# Mutations in a minibinder against a DUF302 domain-containing protein

The target was a DUF302 domain-containing protein from Chloroflexota.

Target sequence: MTRLHRYLARLQDTILSRQEVETKAIEIFDRSDKIGQTSEFYARLGFYDGSELQVMEKLMIERYILVKPRYVYHYQQADGSLVFRYDNAPHHPEIETYPHHKHIGAQVVAALPPDLSEVLREIDGILYPQR

Starting minibinder: MDEEEAELRREVRELDRRATSPRSRSMVRLVRQYFRILRTNSQNRELYIYLIRRLIRYLARYIQ

The two are predicted to dock like this:
């Protein structure tokens, strides 16, 4: 098992270990056999209140190091309205952490890139604030 | 279809009969999606076999 494969398997394990999460979809596109191409991980995760987390990660091995050049973690209410989104699309050069940023409703703020476990913990804080 | 894949398919069929909750049904659907990928695009067979094995373990534990 390669470093990329171990990372992808860990993403699946992170999701499946959470009993409260409904896995609506997981899609994996492994392109590690093609030089210069990114592999992709997608997931759609449902929560008890009808909210949904959409996950996208683009991954590659660069000089023997696993890097994540592109990501989106989009958390929305049941009606589709945005709660927050972490992404690194290069559209906000004014942000201190450019290209990394966080949308909170209509606002864009500075944010370091999260991992999936951190995003899930943030959602837990929203769903279960009296813990 | 090799022996490893055939064994995993048999395990899924057994668990499918017992999977009655929404979460267990979702896990069965995901395993079947991975088998379809193996069938139609067998790139990285080792990865998908590993992912299927892990998913079967979670499903079996959840159903108990």
């Amino acid at each position: 098992m390669t470093r990329l494969h171990r990372y992808l398997a860990r993403l699946q394990d992170t999701i499946l270990s959470r009993q409260e999460v409904e896995t609506k979809a997981i899609e994996i596109f492994d392109r590690s056999d093609k030089i210069g191409q990114t592999s992709e991980f997608y997931a759609r995760l449902g929560f008890y209140d009808g909210s949904e987390l959409q996950v996208m990660e683009k991954l590659m091995i660069e000089r023997y190091i696993l890097v994540k050049p592109r990501y989106v973690y989009h958390y929305q209410q049941a009606d589709g309205s945005l709660v927050f989104r972490y992404d690194n699309a290069p559209h906000h050069p004014e942000i201190e952490t450019y290209p990394h940023h966080k949308h909170i409703g209509a606002q864009v703020v500075a944010a370091l890139p999260p991992d999936l476990s951190e995003v899930l913990r943030e959602i837990d804080g929203i769903l279960y604030p009296q813990r | 279809m090799d022996e490893e894949e055939a064994e995993l398919r048999r395990e899924v069929r057994e668990l499918d009969r017992r999977a009655t909750s929404p979460r267990s049904r979702s896990m069965v659907r995901l395993v079947r999606q991975y088998f379809r990928i193996l069938r139609t695009n067998s790139q990285n067979r080792e990865l998908y076999i590993y992912l299927i094995r892990r998913l079967i373990r979670y499903l079996a534990r959840y159903i108990q």

All structures and outcomes described here were computed, and none rests on a binding measurement.

## Trial 1: Y50F

Y50F removed the hydroxyl from binder Y50, which lay in helix 3 against target M1 and A9. With this mutation, binding was predicted to weaken, so the starting design was kept. F50 touched the same residues, and binder Y34 gained contact with target I26. The contacts did not explain the decline.

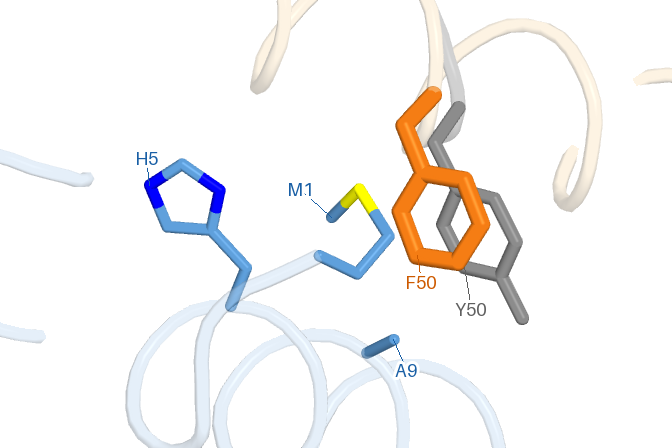
Y50F near target M1, H5 and A9, with the old side chain in gray, the new one in orange and target residues in blue. These views use one predicted model apiece and draw its polar contacts as dashes; only those that persist from model to model count as bonds in the text.

## Trial 2: R23F/Y34Q

Both mutations fell in binder helix 2, where R23 hydrogen-bonded to the target's L16 backbone and touched Q19, and Y34 hydrogen-bonded to target Q12. Predicted binding went down, and the pair was dropped. F23, which cannot donate a side-chain hydrogen bond, only grazed L16 and Q19. Q34 bonded to the target's I26 backbone, while binder Q33 lost its bond there. Either mutation could have been responsible.

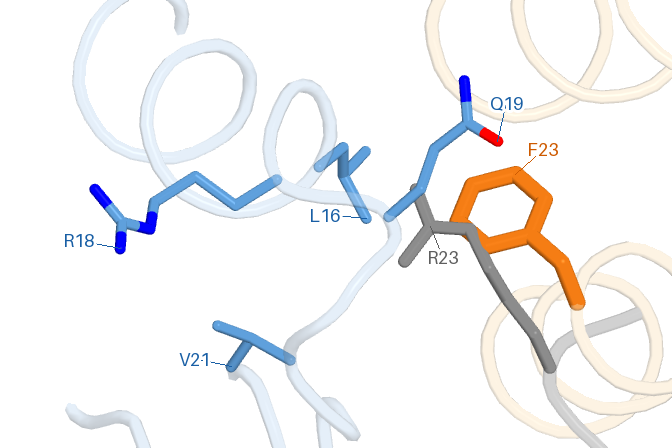
R23F near target L16, R18, Q19 and V21.

## Trial 3: Y34F/Q43A

This trial removed polar groups from binder Y34, hydrogen-bonded to target Q12, and binder loop residue Q43, hydrogen-bonded to target D33. Against the best design so far, the variant ranked far lower for predicted binding and was discarded. The complex could not be modelled reliably. Losing these bonds may have mattered, but the trial did not separate the two mutations.

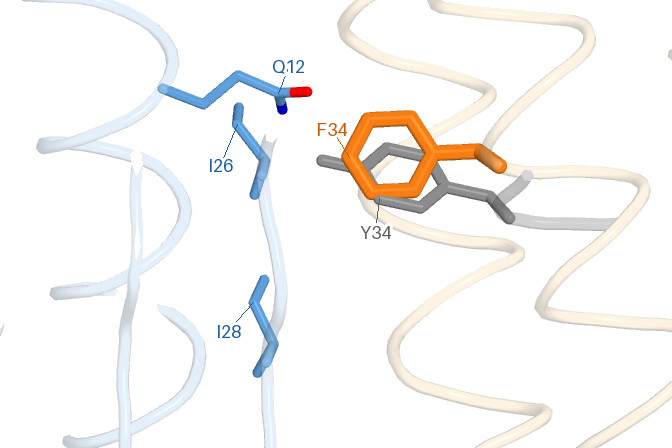
Y34F near target Q12, I26 and I28.

## Trial 4: L51E

Binder L51, in helix 3, rested against target A9 and Q12, and its backbone hydrogen-bonded to Q12. When it became glutamate, the predicted interaction weakened greatly, and leucine was retained. No dependable binding arrangement emerged. A carboxylate is costly to strip of water and was probably ill suited to this close fit against the target helix.

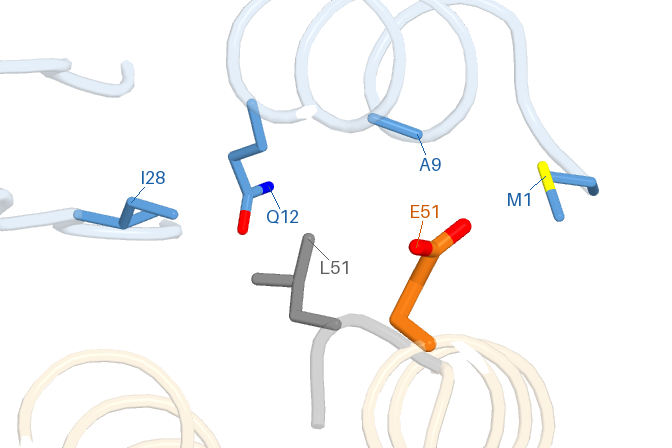
L51E near target M1, A9, Q12 and I28.

## Trial 5: L51E/L55I

L51E, at the contact with target A9 and Q12, was combined with L55I one turn along the binder helix, where leucine met target L16. Predicted binding fell sharply, and neither mutation was kept. The binder's placement was again uncertain. Because L51E alone had done the same, the result said little about isoleucine at position 55.

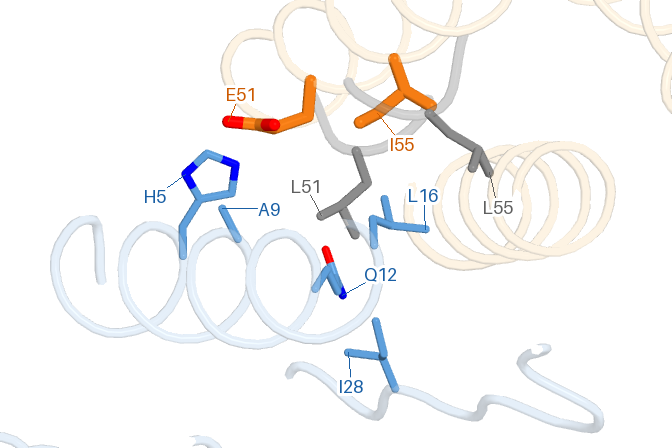
L51E/L55I near target H5, A9, Q12, L16 and I28.

## Trial 6: Y50E

Y50E put an acidic side chain in place of the binder ring that contacted target M1 and A9. The variant ranked about level with the best design so far for predicted binding and was not adopted. E50 only brushed M1, and the binder shifted, gaining contacts with target L16, E22 and T23 while losing others with Q12, I28 and D30. These changes may have offset each other. Together with Y50F, this suggested that a ring was neither essential nor sufficient here.

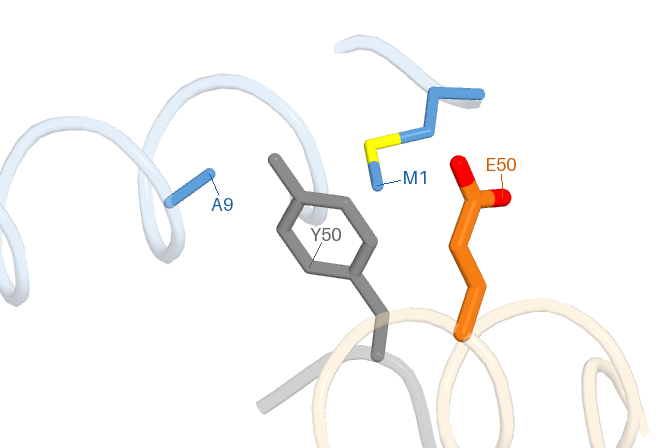
Y50E near target M1 and A9.

## Trial 7: Y58H

Binder Y58, late in helix 3, lay against target D13, L16 and S17. With histidine in its place, binding was predicted to strengthen, and Y58H was carried forward. H58 still touched L16 and S17 and now hydrogen-bonded to D13, while binder M27 gained contact with L16. The smaller ring probably suited this partly polar patch by offering a donor to the carboxylate while preserving the packing.

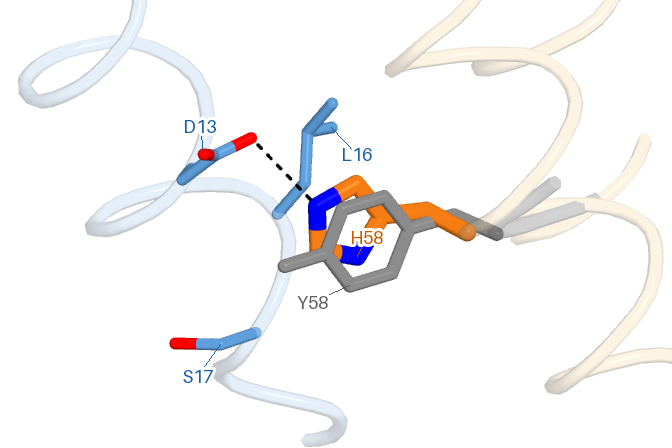
Y58H near target D13, L16 and S17.

## Trial 8: N44H

N44H changed a residue in the loop between binder helices 2 and 3 that touched target D30. Predicted binding went up, and the mutation joined Y58H in the best design so far. H44 kept that contact and hydrogen-bonded to both the backbone and the side chain of D30. The imidazole appeared to be a better partner than asparagine for this acidic target loop.

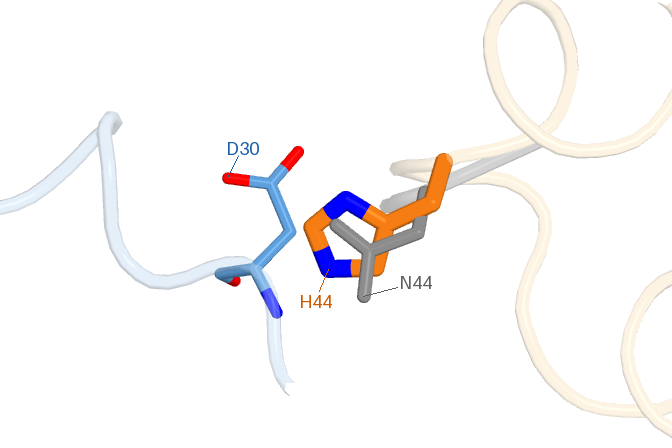
N44H beside target D30.

## Trial 9: Y34F

Y34F was applied alone, removing the hydroxyl through which binder Y34 bonded to target Q12. The variant ranked far above the best design so far for predicted binding and replaced it. F34 nestled against Q12, I26 and I28, suggesting that the target's isoleucines favored a fully nonpolar ring.

Nearby, binder R29 gained a salt bridge to target E22, binder L30 moved from target I26 to T23, and binder Q33 switched its backbone partner from I26 to K24. The contrast with trial 3 pointed to Q43A as the problem there, although the histidines added since then could also have changed the response.

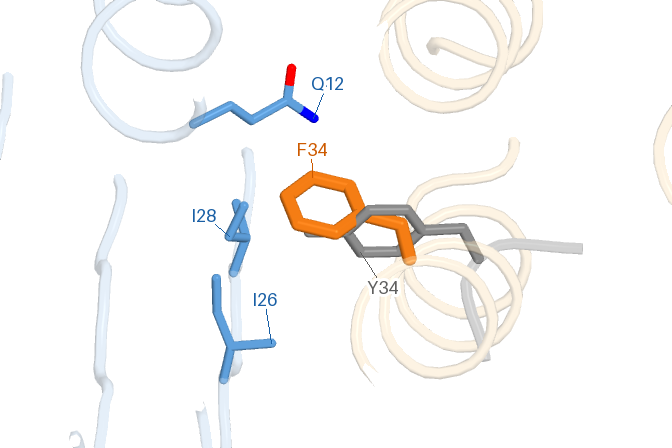
Y34F near target Q12, I26 and I28.

## Trial 10: I37E

I37E introduced a charge where binder helix 2 met target I26 and I28. Binding was predicted to weaken greatly, so isoleucine stayed. E37 made no lasting contact with the target, and the salt bridge from binder R29 to target E22 disappeared as neighboring contacts rearranged. Glutamate was probably unable to replace the hydrophobic cover that I37 gave this strand.

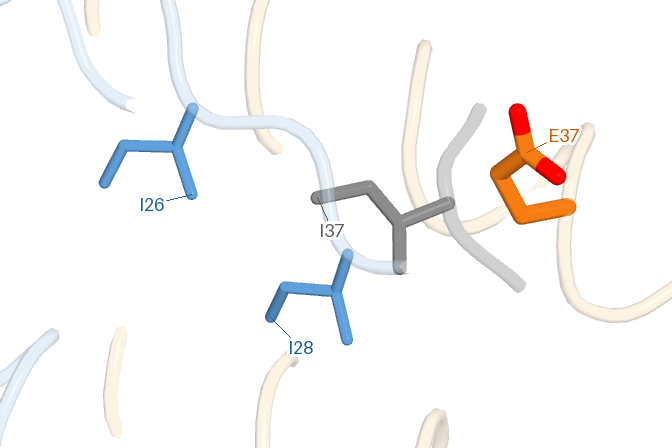
I37E near target I26 and I28.

## Trial 11: H44R/L47F

In the best design so far, binder H44 hydrogen-bonded to target D30, S32 and D33, and binder L47, in helix 3, touched target M1 and H5. Predicted binding rose with H44R/L47F, and both mutations were carried forward. R44 bonded to the backbone and side chain of S32 and lay against H5, D30 and D33, while F47 extended its contacts to target L8. A positive charge plausibly suited the acidic loop, and a larger hydrophobic group the helix surface, but their contributions were not separated.

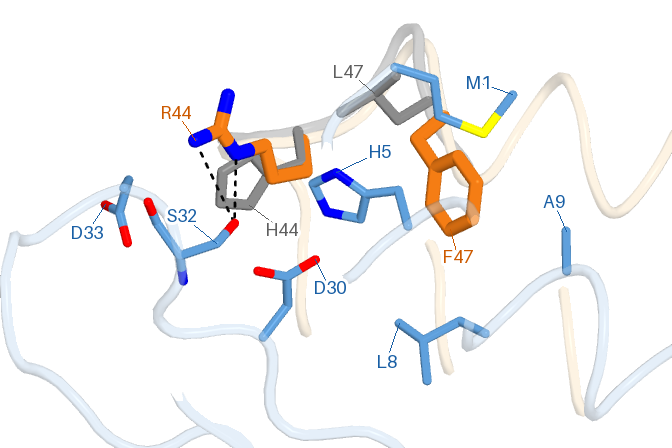
H44R/L47F near target M1, H5, L8, A9, D30, S32 and D33.

## Trial 12: Q33K

Binder Q33, in helix 2, hydrogen-bonded to the target backbone at T23 and I26 and touched A25 and I26. With lysine there, predicted binding was about equal to that of the best design so far, and glutamine was retained. K33 lay along target T23 through I26 without those bonds, while binder S26 gained a hydrogen bond to target E22. The new contacts may have compensated for the lost ones.

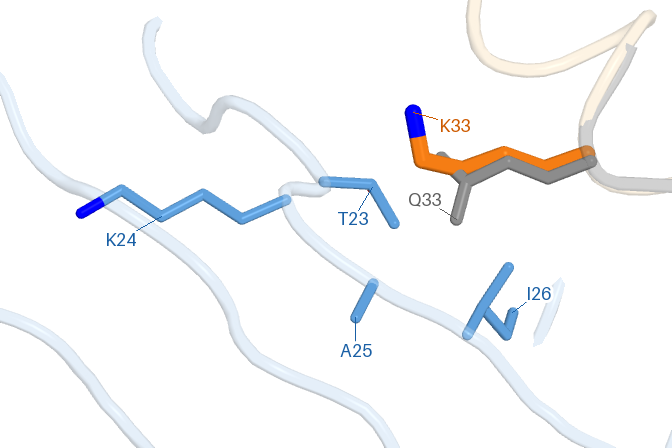
Q33K near target T23, K24, A25 and I26.

## Trial 13: P22R

P22R replaced a proline in binder helix 2 that had no consistent contact with the target. Binding was predicted to remain essentially unchanged, and the mutation was not adopted. R22 also stayed clear of the target, which probably explained why such a different side chain mattered so little.

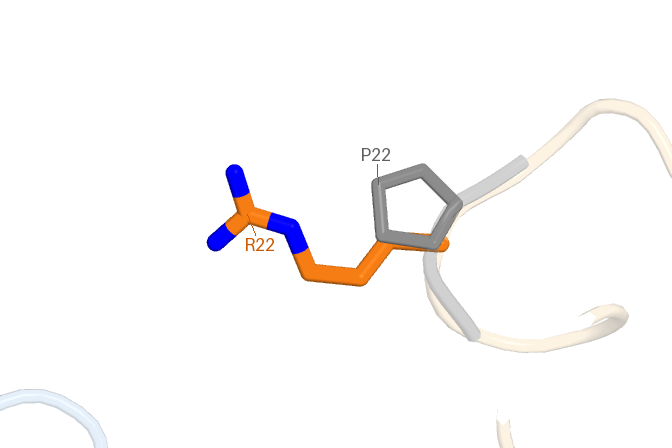
P22R, with no target residue close enough to be drawn.

## Trial 14: L51N

L51N put a neutral amide of similar size in place of the binder leucine that contacted target A9 and Q12. Predicted binding dropped steeply, and the variant was set aside. N51 added a side-chain hydrogen bond to Q12 but no longer touched A9, and binder R54 lost its own bond to Q12. Together with L51E, this suggested that the position needed nonpolar packing, which an extra hydrogen bond could not replace.

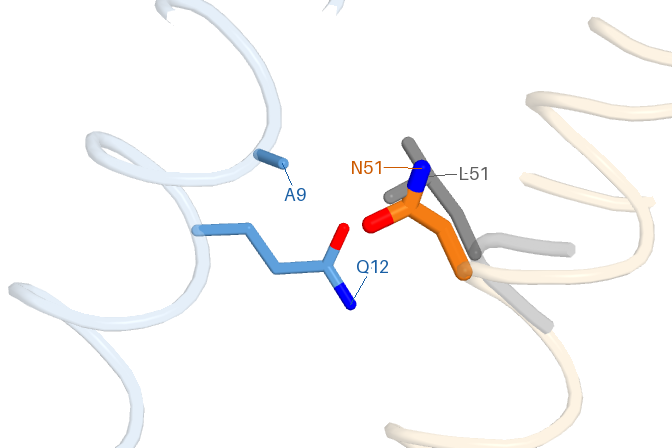
L51N near target A9 and Q12.

## Trial 15: R23L

Binder R23 now hydrogen-bonded to the target backbone at L16 and V21 and rested against Q19. Its replacement by leucine ranked far below the best design so far for predicted binding and was not kept. L23 touched only target E22, and binder Q33, I37 and Q43 also lost contacts. Arginine's reach and hydrogen-bond donors probably anchored this end of the interface, consistent with the decline in trial 2, which included R23F.

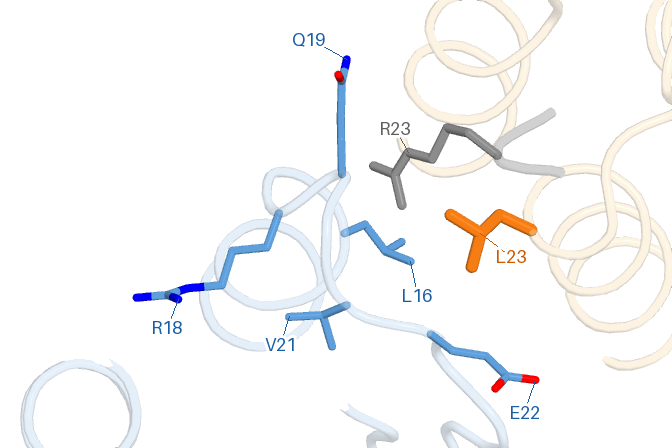
R23L near target L16, R18, Q19, V21 and E22.

## Trial 16: M27I

Binder M27, in helix 2, had touched target L16 in earlier designs but no longer did so consistently. With M27I, binding was predicted to stay about the same, and methionine was retained. I27 likewise made no persistent contact. Binder S26 gained a bond to target E22 and binder I37 lost contact with target E27, apparently with little net effect.

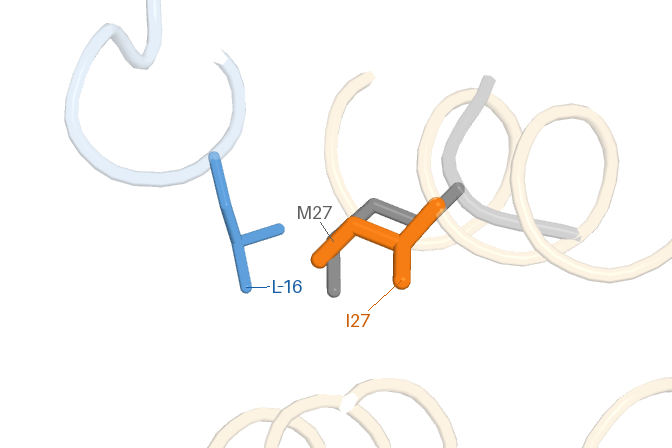
M27I near target L16.

## Final design and target preferences

The best design overall came from trial 11 and carried Y34F/N44R/L47F/Y58H relative to the start. It ranked far higher for predicted binding than the starting design, and its interface was modelled with confidence.

Final sequence: MDEEEAELRREVRELDRRATSPRSRSMVRLVRQFFRILRTNSQRREFYIYLIRRLIRHLARYIQ

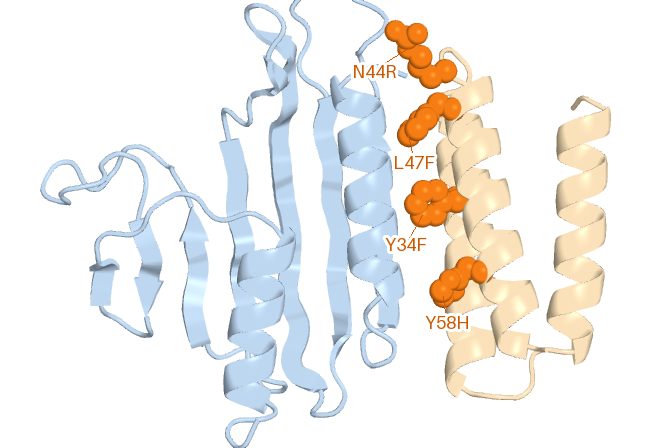
The final complex, with the target in pale blue, the binder in pale orange and side chains that differ from the start as orange spheres.

The predictions favored a hydrophobic center: binder F34 and I37 against the target strand around I26 and I28, and binder L51 against target A9 and Q12. Binder F47 and L55 extended this packing along the target helix, although neither position was varied alone.

At the edges, the predictions favored hydrogen-bond donors: arginine at binder position 23 for the target's L16 and V21 backbone, histidine at 58 near target D13 and L16, and histidine or arginine at 44 for the target's D30–D33 loop, arginine having been tested only with L47F. Binder positions 22, 27 and 33 tolerated the mutations tried, and position 50 tolerated glutamate better than phenylalanine.

The predictions argued against glutamate at binder position 37, charged or polar side chains at 51, nonpolar replacements for R23 and, less certainly, shortening Q43 to alanine.